# Designing a minibinder for a Burkholderia MoaD/ThiS family protein

The target is a MoaD/ThiS family protein from Burkholderia: MAHLFFAASIQRHIETPEREIDARSVGEAFDTVFGEHPRLRGYILDDQGALRKHLSVFIDGQPIRDRQHLSDELGDASRVYVVQALTGG

The starting minibinder is: SDDDEEENLRAFMRMMREKKERQRRRGGKAARRALRRFFKLLARLLSDKNREEFKAFFRRLMQ

Folding the sequences together gives this model.
């Protein structure tokens, strides 16, 4: 199962910021979480279903390759981090 | 917020530790290059204050 982590700014919208999810792709993992937390979709994805520009997603220490369709594959030990880029203060 | 910036910093430190563990079985130079490259990627996403703290963490991690 893949391990999915959300940064604190996103955690405000979910009860469990760390999840083990049975998914073959980033998009599939996100769909599982969105089913549990429907409002989260708008915080993560734009109207076209692509990853919003202020977010970054990393799989096992590598940025995802497909921000538009989230087709990056996940394995049983994959660790996925979803973080919000900082605008600076 | 400041709390969000601190949580991102903690997440980035966690990601670096995990990547170092994955790189443990590789050769020393190749592993160090991969870690430095990932550090640079993450550092660009931090505020100036947190970036300096992240740099100090990275130096300790690589010792």
């Amino acid at each position: 199962m893949a391990h999915l982590f959300f940064a604190a700014s996103i955690q405000r919208h979910i009860e469990t910021p760390e999840r083990e999810i049975d998914a073959r792709s980033v998009g599939e993992a996100f769909d599982t979480v969105f089913g549990e937390h429907p409002r989260l979709r708008g915080y993560i994805l734009d109207d076209q279903g692509a990853l919003r520009k202020h977010l970054s997603v990393f799989i096992d220490g590598q940025p995802i390759r497909d921000r538009q369709h989230l087709s990056d594959e996940l394995g049983d030990a994959s660790r996925v981090y979803v973080v919000q880029a900082l605008t600076g203060g | 917020s400041d709390d969000d910036e601190e949580e991102n910093l903690r997440a980035f430190m966690r990601m670096m530790r995990e990547k170092k563990e994955r790189q443990r079985r590789r050769g020393g130079k190749a592993a160090r290059r991969a870690l430095r490259r990932f550090f640079k990627l993450l550092a660009r996403l931090l505020s100036d204050k947190n970036r300096e703290e992240f740099k100090a963490f990275f130096r300790r991690l690589m010792q």

All structures and binding outcomes described here are computed predictions, not measurements.

## Helix 1 and its neighbours

What happens with K19R+A31R, which puts an arginine in each of the binder's first two helices? The pair is predicted to diminish binding sharply, so the starting design remains the template, the best design so far. Binder Lys19 hydrogen-bonds to the backbone of target Gly61, while Ala31 has no lasting contact. The variant cannot be placed reliably on the target, and either arginine could be responsible.

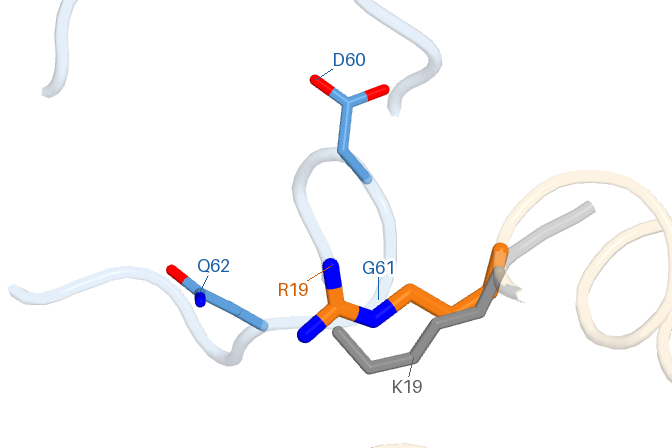
K19R, with the old side chain in gray, the new one in orange, and target Asp60, Gly61 and Gln62 in blue. Throughout, dashed lines are the polar contacts of just the one model drawn; some don't hold up in repeat predictions, and the text doesn't count them.

How does A11M+K29R fare, again changing both helices? It gives a better predicted binder and becomes the template. Binder Ala11 only grazes target Tyr81, whereas Met11 lies against both Tyr81 and Ala7, although binder Arg14 loses its own packing with Tyr81. Position 29 has no steady contact before or after, so the likelier explanation is that the long, nonpolar methionine fills space that alanine leaves empty.

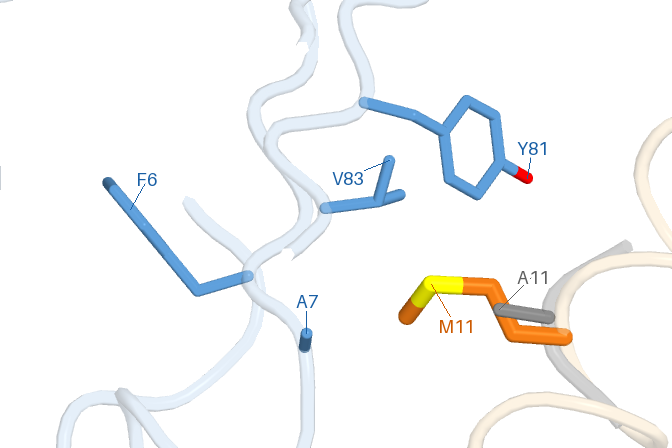
A11M among target Phe6, Ala7, Tyr81 and Val83.

What about two larger side chains in helix 1, N8R+M15F? This variant is a far poorer predicted binder and is discarded. In the template, Asn8 brushes target Ala7, Ala8, Gln84 and Leu86, and Met15 nestles against target Phe58 and Tyr81. A rigid ring may not fit where methionine can bend, but with no dependable model of the new complex, that remains a guess.

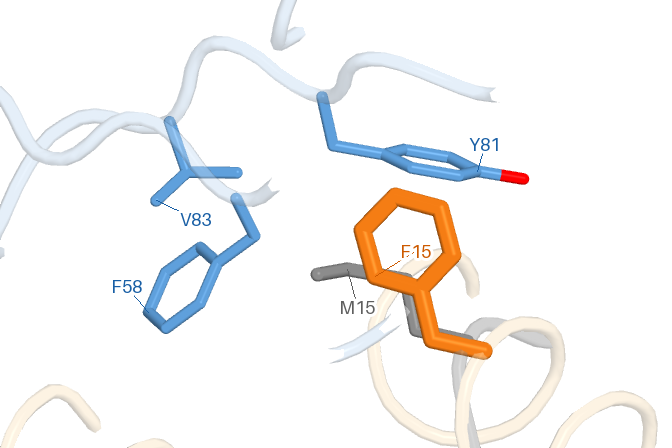
M15F, laid onto the template's pose, beside target Phe58, Tyr81 and Val83.

What does S1M+R44E do, at the binder's N terminus and in helix 2? It is predicted to diminish binding, and the template stays. Either residue at position 1 only skims target Arg12, and position 44 makes no steady contact. Elsewhere, binder Asp4 loses its packing with target Ser9, while binder Asn8 gains a hydrogen bond to the backbone of target Ala8. These shifts do not clearly explain the loss.

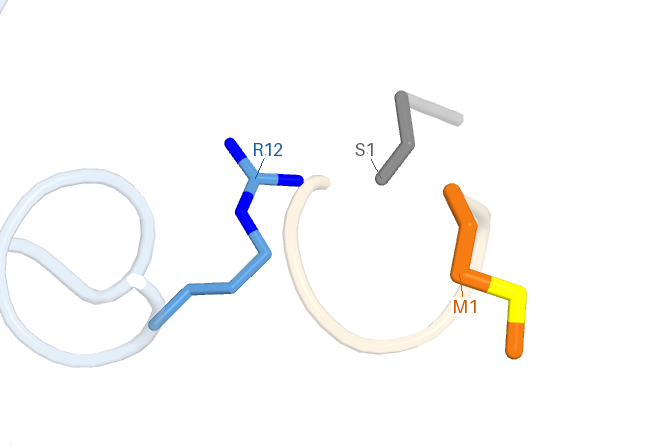
S1M next to target Arg12.

## Around the target's Phe58 and Tyr81

Suppose a charged and a nonpolar side chain both shrink, as in R22K+F38L: what follows? Predicted binding is about unchanged, and neither mutation is kept. In helix 1, Lys22 retains arginine's salt bridge to target Asp60 but not its hydrogen bond to that residue's backbone. In helix 2, Leu38 covers target Phe58 and Gly61 as Phe38 does, which suggests that an aromatic ring is optional there.

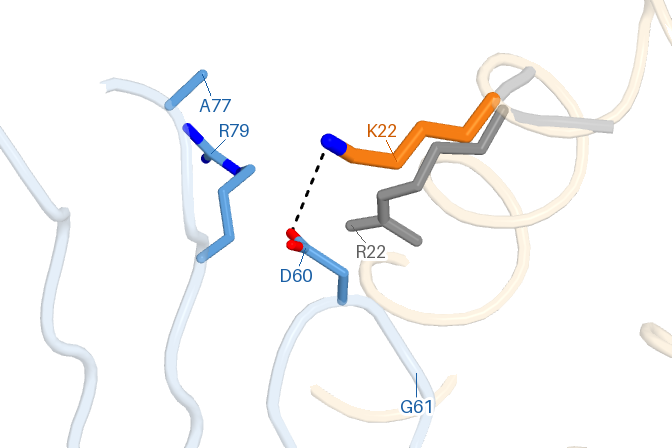
R22K with target Asp60, Gly61, Ala77 and Arg79.

Where does R14H+L45R lead? It is predicted to diminish binding greatly and is dropped, with no trustworthy placement on the target. Binder Arg14 rests on target Phe5, pairs with target Glu18 and hydrogen-bonds to target Tyr81. Leu45, in helix 2, contacts target Phe58 and Ala85, and its backbone bonds to that of target Leu86. Histidine may lack the reach needed at 14, and a charge may be costly in the nonpolar surroundings of 45.

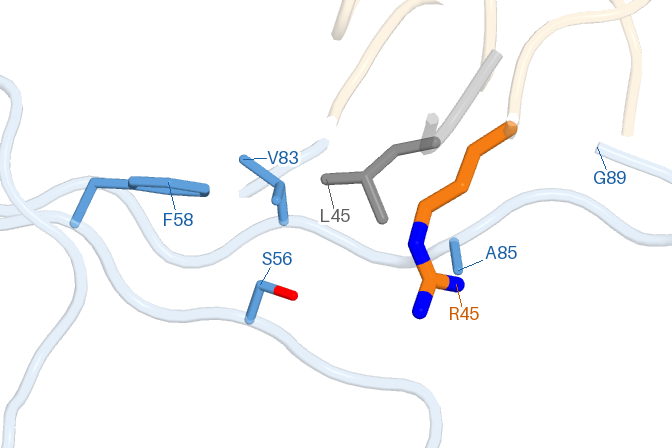
L45R, overlaid on the template's pose, near target Phe58, Val83 and Ala85.

What if each helix gains an aromatic ring, through E18F+R44Y? The result is a much poorer predicted binder, so the template holds. Binder Glu18 forms a salt bridge with target Arg79 and a hydrogen bond with target Tyr81. Phe18 still leans on Arg79 but can form neither bond, and binder Arg14 also loses its hydrogen bond to Tyr81. Since Tyr44 has no steady contact, the broken polar network is the likelier cause.

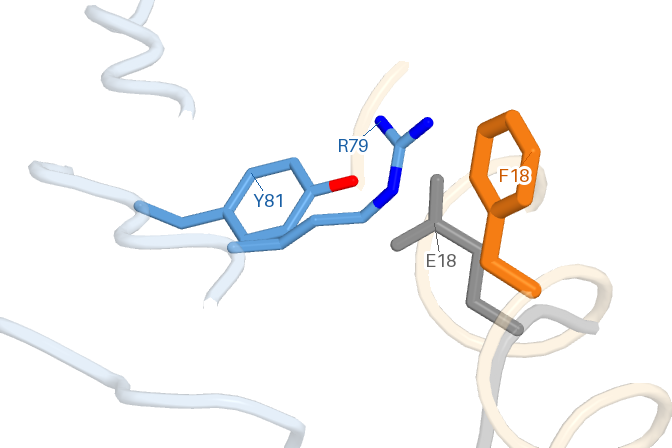
E18F facing target Arg79 and Tyr81.

And with glutamine at the same two positions, E18Q+R44Q? This is a poorer predicted binder too, though by less, and is not kept. Binder Gln18 preserves the hydrogen bond to target Tyr81 but, being neutral, loses the salt bridge to target Arg79. Binder Arg14 again lets go of Tyr81, and Gln44 finds no regular partner. Together, the two rounds suggest that both charge and hydrogen bonding count at position 18.

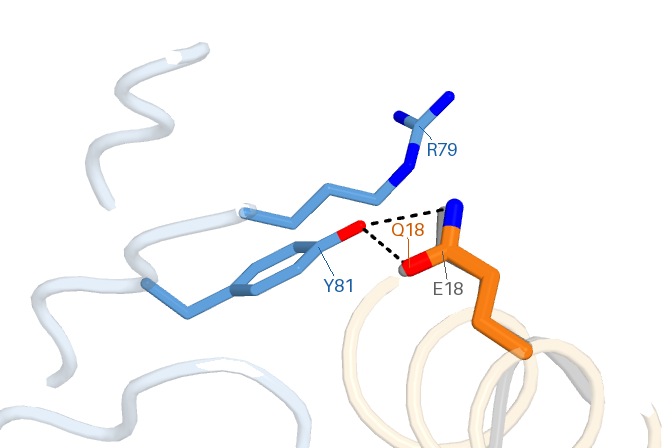
E18Q facing target Arg79 and Tyr81.

How does the design respond to F38W+L46D, in helix 2 and the loop after it? The mutations are predicted to diminish binding severely and are set aside. No convincing bound arrangement emerges. Tryptophan may be too large for the place binder Phe38 occupies against target Phe58 and Gly61. Binder Leu46 has no steady target contact, but a charge there could disturb the binder's own fold.

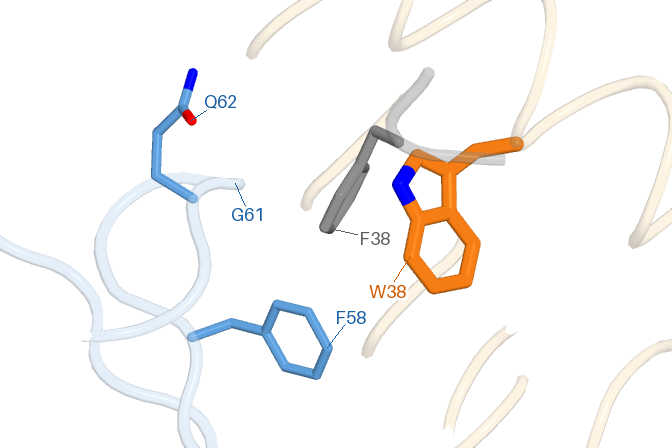
F38W, placed on the template's pose, by target Phe58, Gly61 and Gln62.

## The target's C-terminal stretch and Gly61 loop

What comes of N8Q+L46V, which lengthens one side chain by a carbon and shortens another? It is predicted to boost binding and becomes the template. Where binder Asn8 makes only glancing contacts, Gln8 hydrogen-bonds to the backbone of target Gln84 and lies against target Leu86. Val46 lightly touches Leu86 as well, while binder Arg14 loses its salt bridge to target Glu18. The amide's longer reach plausibly helps, though valine may contribute.

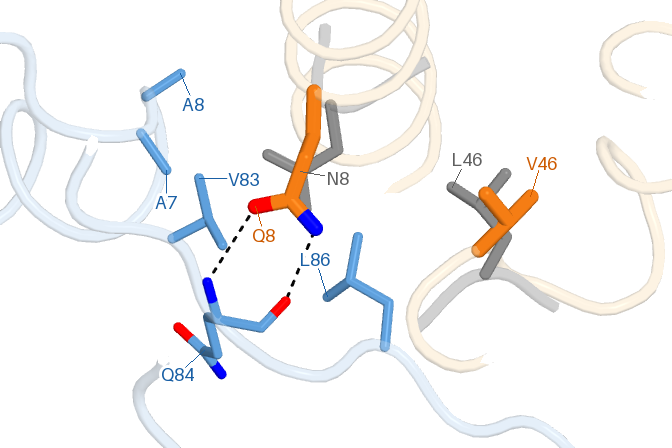
N8Q+L46V with target Ala7, Ala8, Gln84 and Leu86.

What happens when asparagine returns alongside a new ring in helix 1, in Q8N+K19F? The variant is a poorer predicted binder and is dropped. Binder Asn8 lacks glutamine's contacts with target Leu86 and its hydrogen bond to target Gln84. Phe19 still touches target Gly61 but cannot bond to its backbone as lysine does. This fits a preference for glutamine at 8, without isolating it.

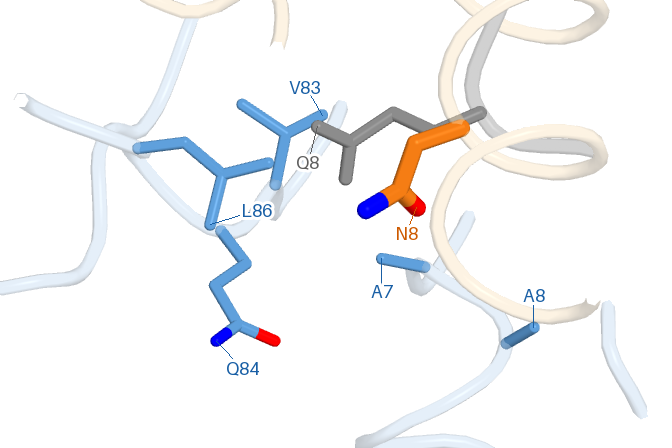
Q8N near target Ala7, Ala8, Gln84 and Leu86.

What is the effect of F38L+R44P, both in helix 2? Predicted binding stays roughly level, and the template is retained. Leu38 again takes over phenylalanine's contacts with target Phe58 and Gly61, although binder Leu45 slips off Phe58. Pro44 gives up only a faint contact with target Thr87. Proline often disrupts helices, but no net penalty appears here.

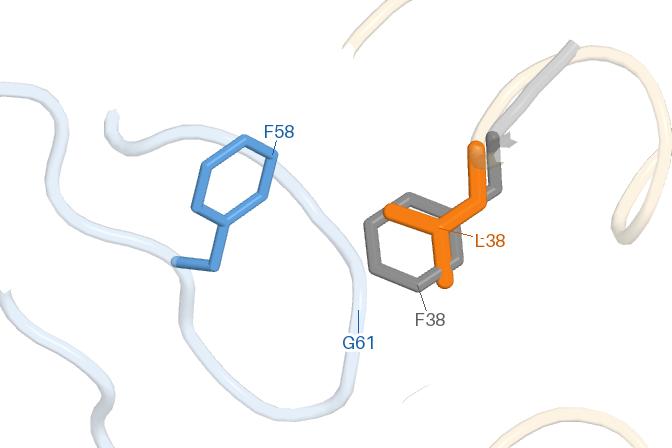
F38L against target Phe58 and Gly61.

What if the proline goes in the following loop instead, as F38L+S47P? This is an equally good predicted binder, or nearly so, and the template again stays. Binder Ser47 sits against target Leu86, which Pro47 hardly reaches. Leu38 keeps the contacts with target Phe58 and Gly61, and binder Leu45 once more loses Phe58. The interface seems able to absorb these changes in packing.

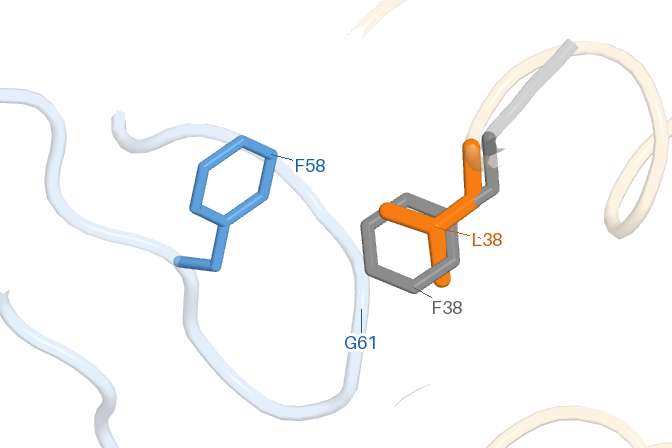
F38L in this round, with target Phe58 and Gly61.

How does the same leucine fare in K19A+F38L? The pair is predicted to boost binding, and both mutations enter the template. Ala19 gives up lysine's contacts with target Gly61, while Leu38 holds target Phe58 and Gly61. Binder Arg22 trades its salt bridge with target Asp60 for a hydrogen bond to that residue's backbone, and no longer sits close to the like charge of target Arg79. Because earlier pairs containing F38L change little, removing the lysine may be what helps, perhaps by easing crowding, but K19A is not tested alone.

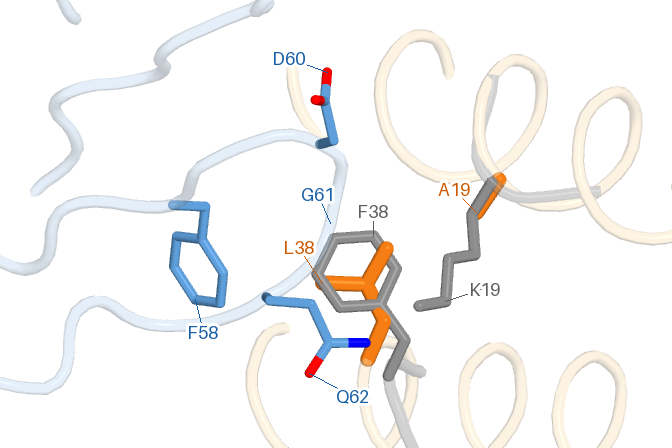
K19A+F38L around target Phe58, Asp60, Gly61 and Gln62.

## The target's strands and their margins

What follows from R14E+M15S, at adjacent positions in helix 1? It makes a far poorer predicted binder and is not carried forward. In the template, Arg14 lies across target Phe5 and Tyr81, and Met15 across target Phe58 and Tyr81. Glutamate might seem to suit nearby target Arg79, but both new side chains are shorter and probably leave these rings less covered. The variant's position is too uncertain to check this.

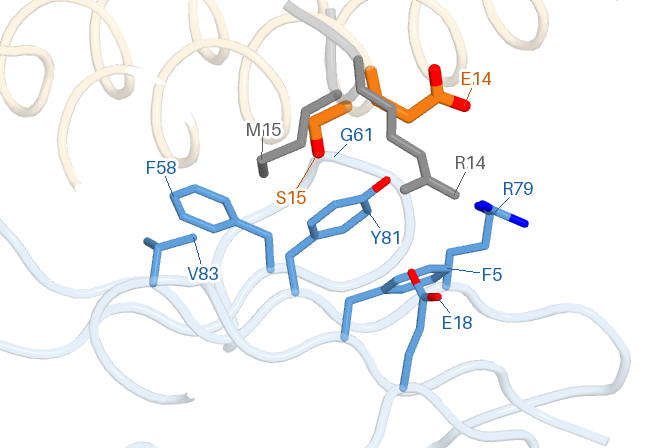
R14E+M15S with target Phe5, Glu18, Phe58, Arg79 and Tyr81.

What about R22H+S47L, in helix 1 and the loop after helix 2? The combination is predicted to diminish binding steeply, leaving the template in place. His22 still touches target Asp60 but loses arginine's hydrogen bond to its backbone. Leu47 keeps serine's contact with target Leu86 and adds Thr87. The missing bond may matter, but the contacts hardly account for so large a drop.

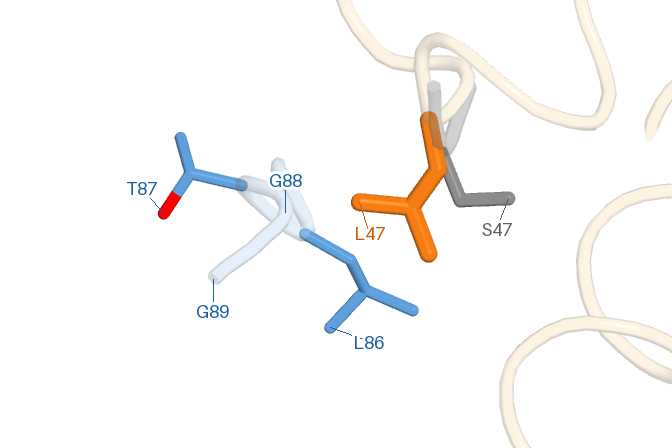
S47L beside target Leu86, Thr87, Gly88 and Gly89.

How does helix 2 take to two polar side chains, L38N+L41E? The variant is a much poorer predicted binder and is discarded. Both leucines contact target Phe58, and neither replacement does. Asn38 hydrogen-bonds to the backbone of target Gly61, while Glu41 retains only a trace of the contact with target Pro63. The whole binder shifts, its Gln8 losing the bond to target Gln84 and its Phe12 leaving target Val83. Nonpolar cover on Phe58 probably helps hold it in register.

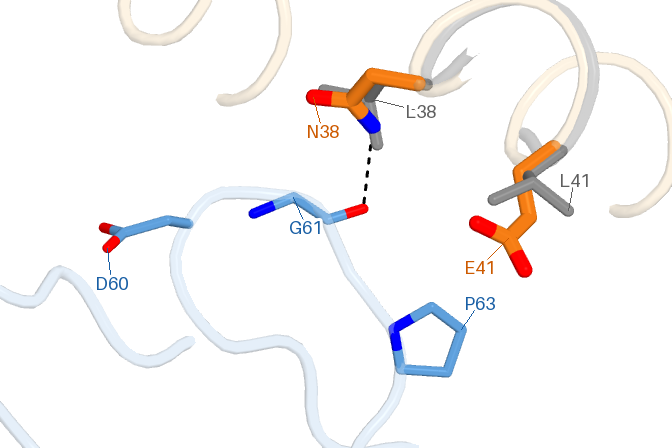
L38N+L41E near target Asp60, Gly61 and Pro63, with the old binder laid onto the new pose.

## The target's helix at Arg12

What does D4E+E18L do within helix 1? It is predicted to diminish binding by a wide margin, and the template stands. Glu4 keeps aspartate's salt bridge to target Arg12 and adds contact with target Ser9. Binder Leu18, however, loses glutamate's bonds to target Arg79 and Tyr81, and binder Arg14 comes off target Phe5. As in the earlier rounds at position 18, losing the carboxylate is the likely cost.

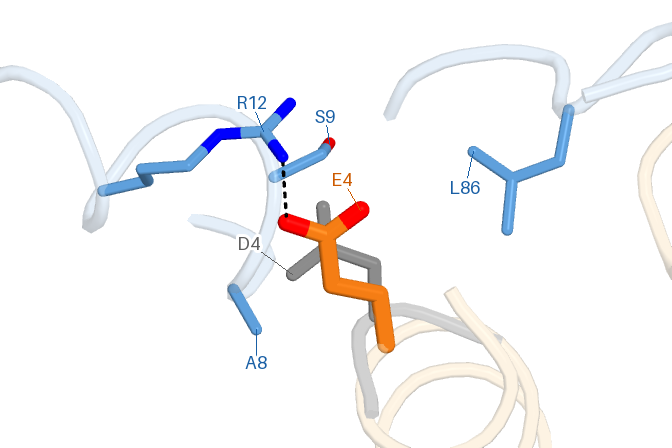
D4E with target Ala8, Ser9, Arg12 and Leu86.

And what of D4Y+L41E, with a mutation in each helix? Predicted binding is essentially unchanged, so the template is kept. Tyr4 exchanges the salt bridge for packing against target Ala8, Ser9 and Arg12. Glu41 loses target Pro63 but this time stays on Phe58. That points to Asn38 as the greater problem in L38N+L41E, although tyrosine could be offsetting a cost of Glu41 here.

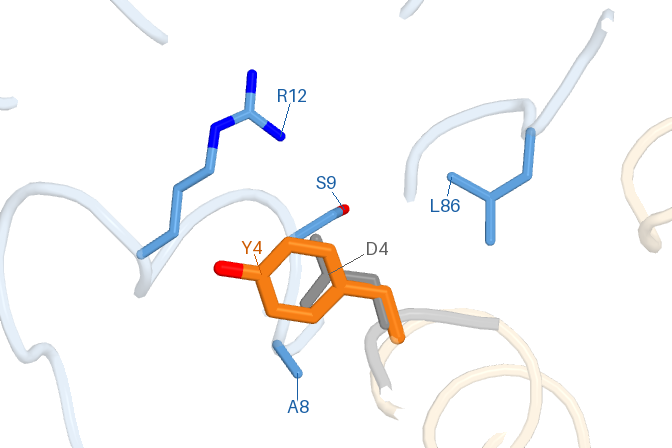
D4Y with target Ala8, Ser9, Arg12 and Leu86.

## The whole interface

The best design carries N8Q+A11M+K19A+K29R+F38L+L46V. It is a far better predicted binder than the starting design, and its interface is modelled with confidence.

Its sequence is: SDDDEEEQLRMFMRMMREAKERQRRRGGRAARRALRRLFKLLARLVSDKNREEFKAFFRRLMQ

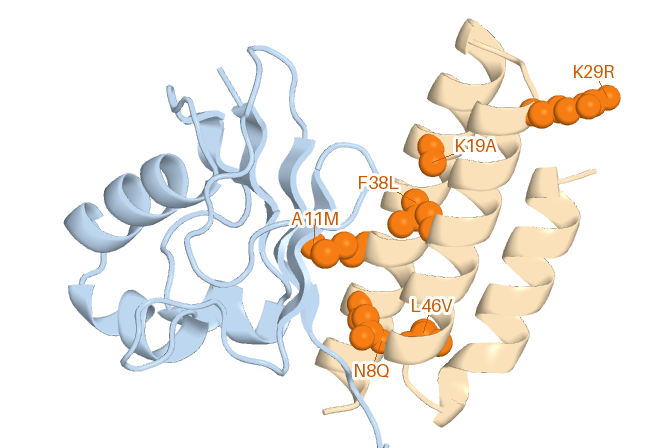
The final complex, with the target in pale blue, the binder in pale orange and the side chains that differ from the start as orange spheres.

The predictions favor a binder that covers the target's Phe58, Tyr81 and Val83 with nonpolar side chains: Met11, Phe12 and Met15 from helix 1, and Leu38, Leu41, Leu42 and Leu45 from helix 2. Position 38 accepts leucine or phenylalanine, and leucine does best alongside a small alanine at 19.

Around this core, they favor polar side chains of suitable length and charge. Binder Glu18 engages target Arg79 and Tyr81, and every variant replacing it fares worse. Binder Gln8 and Arg22 reach the target backbone at Gln84 and Asp60 respectively, while binder Arg14 spans target Phe5 and Tyr81. Position 4 appears more permissive, meeting target Arg12 through either charge or packing.

The predictions argue against removing the acid at binder position 18, shortening the arginines at 14 and 22, putting polar side chains at 15, 38 or 45, and adding bulk with phenylalanine at 15 or tryptophan at 38. Because the mutations come in pairs, each of these preferences is an inference.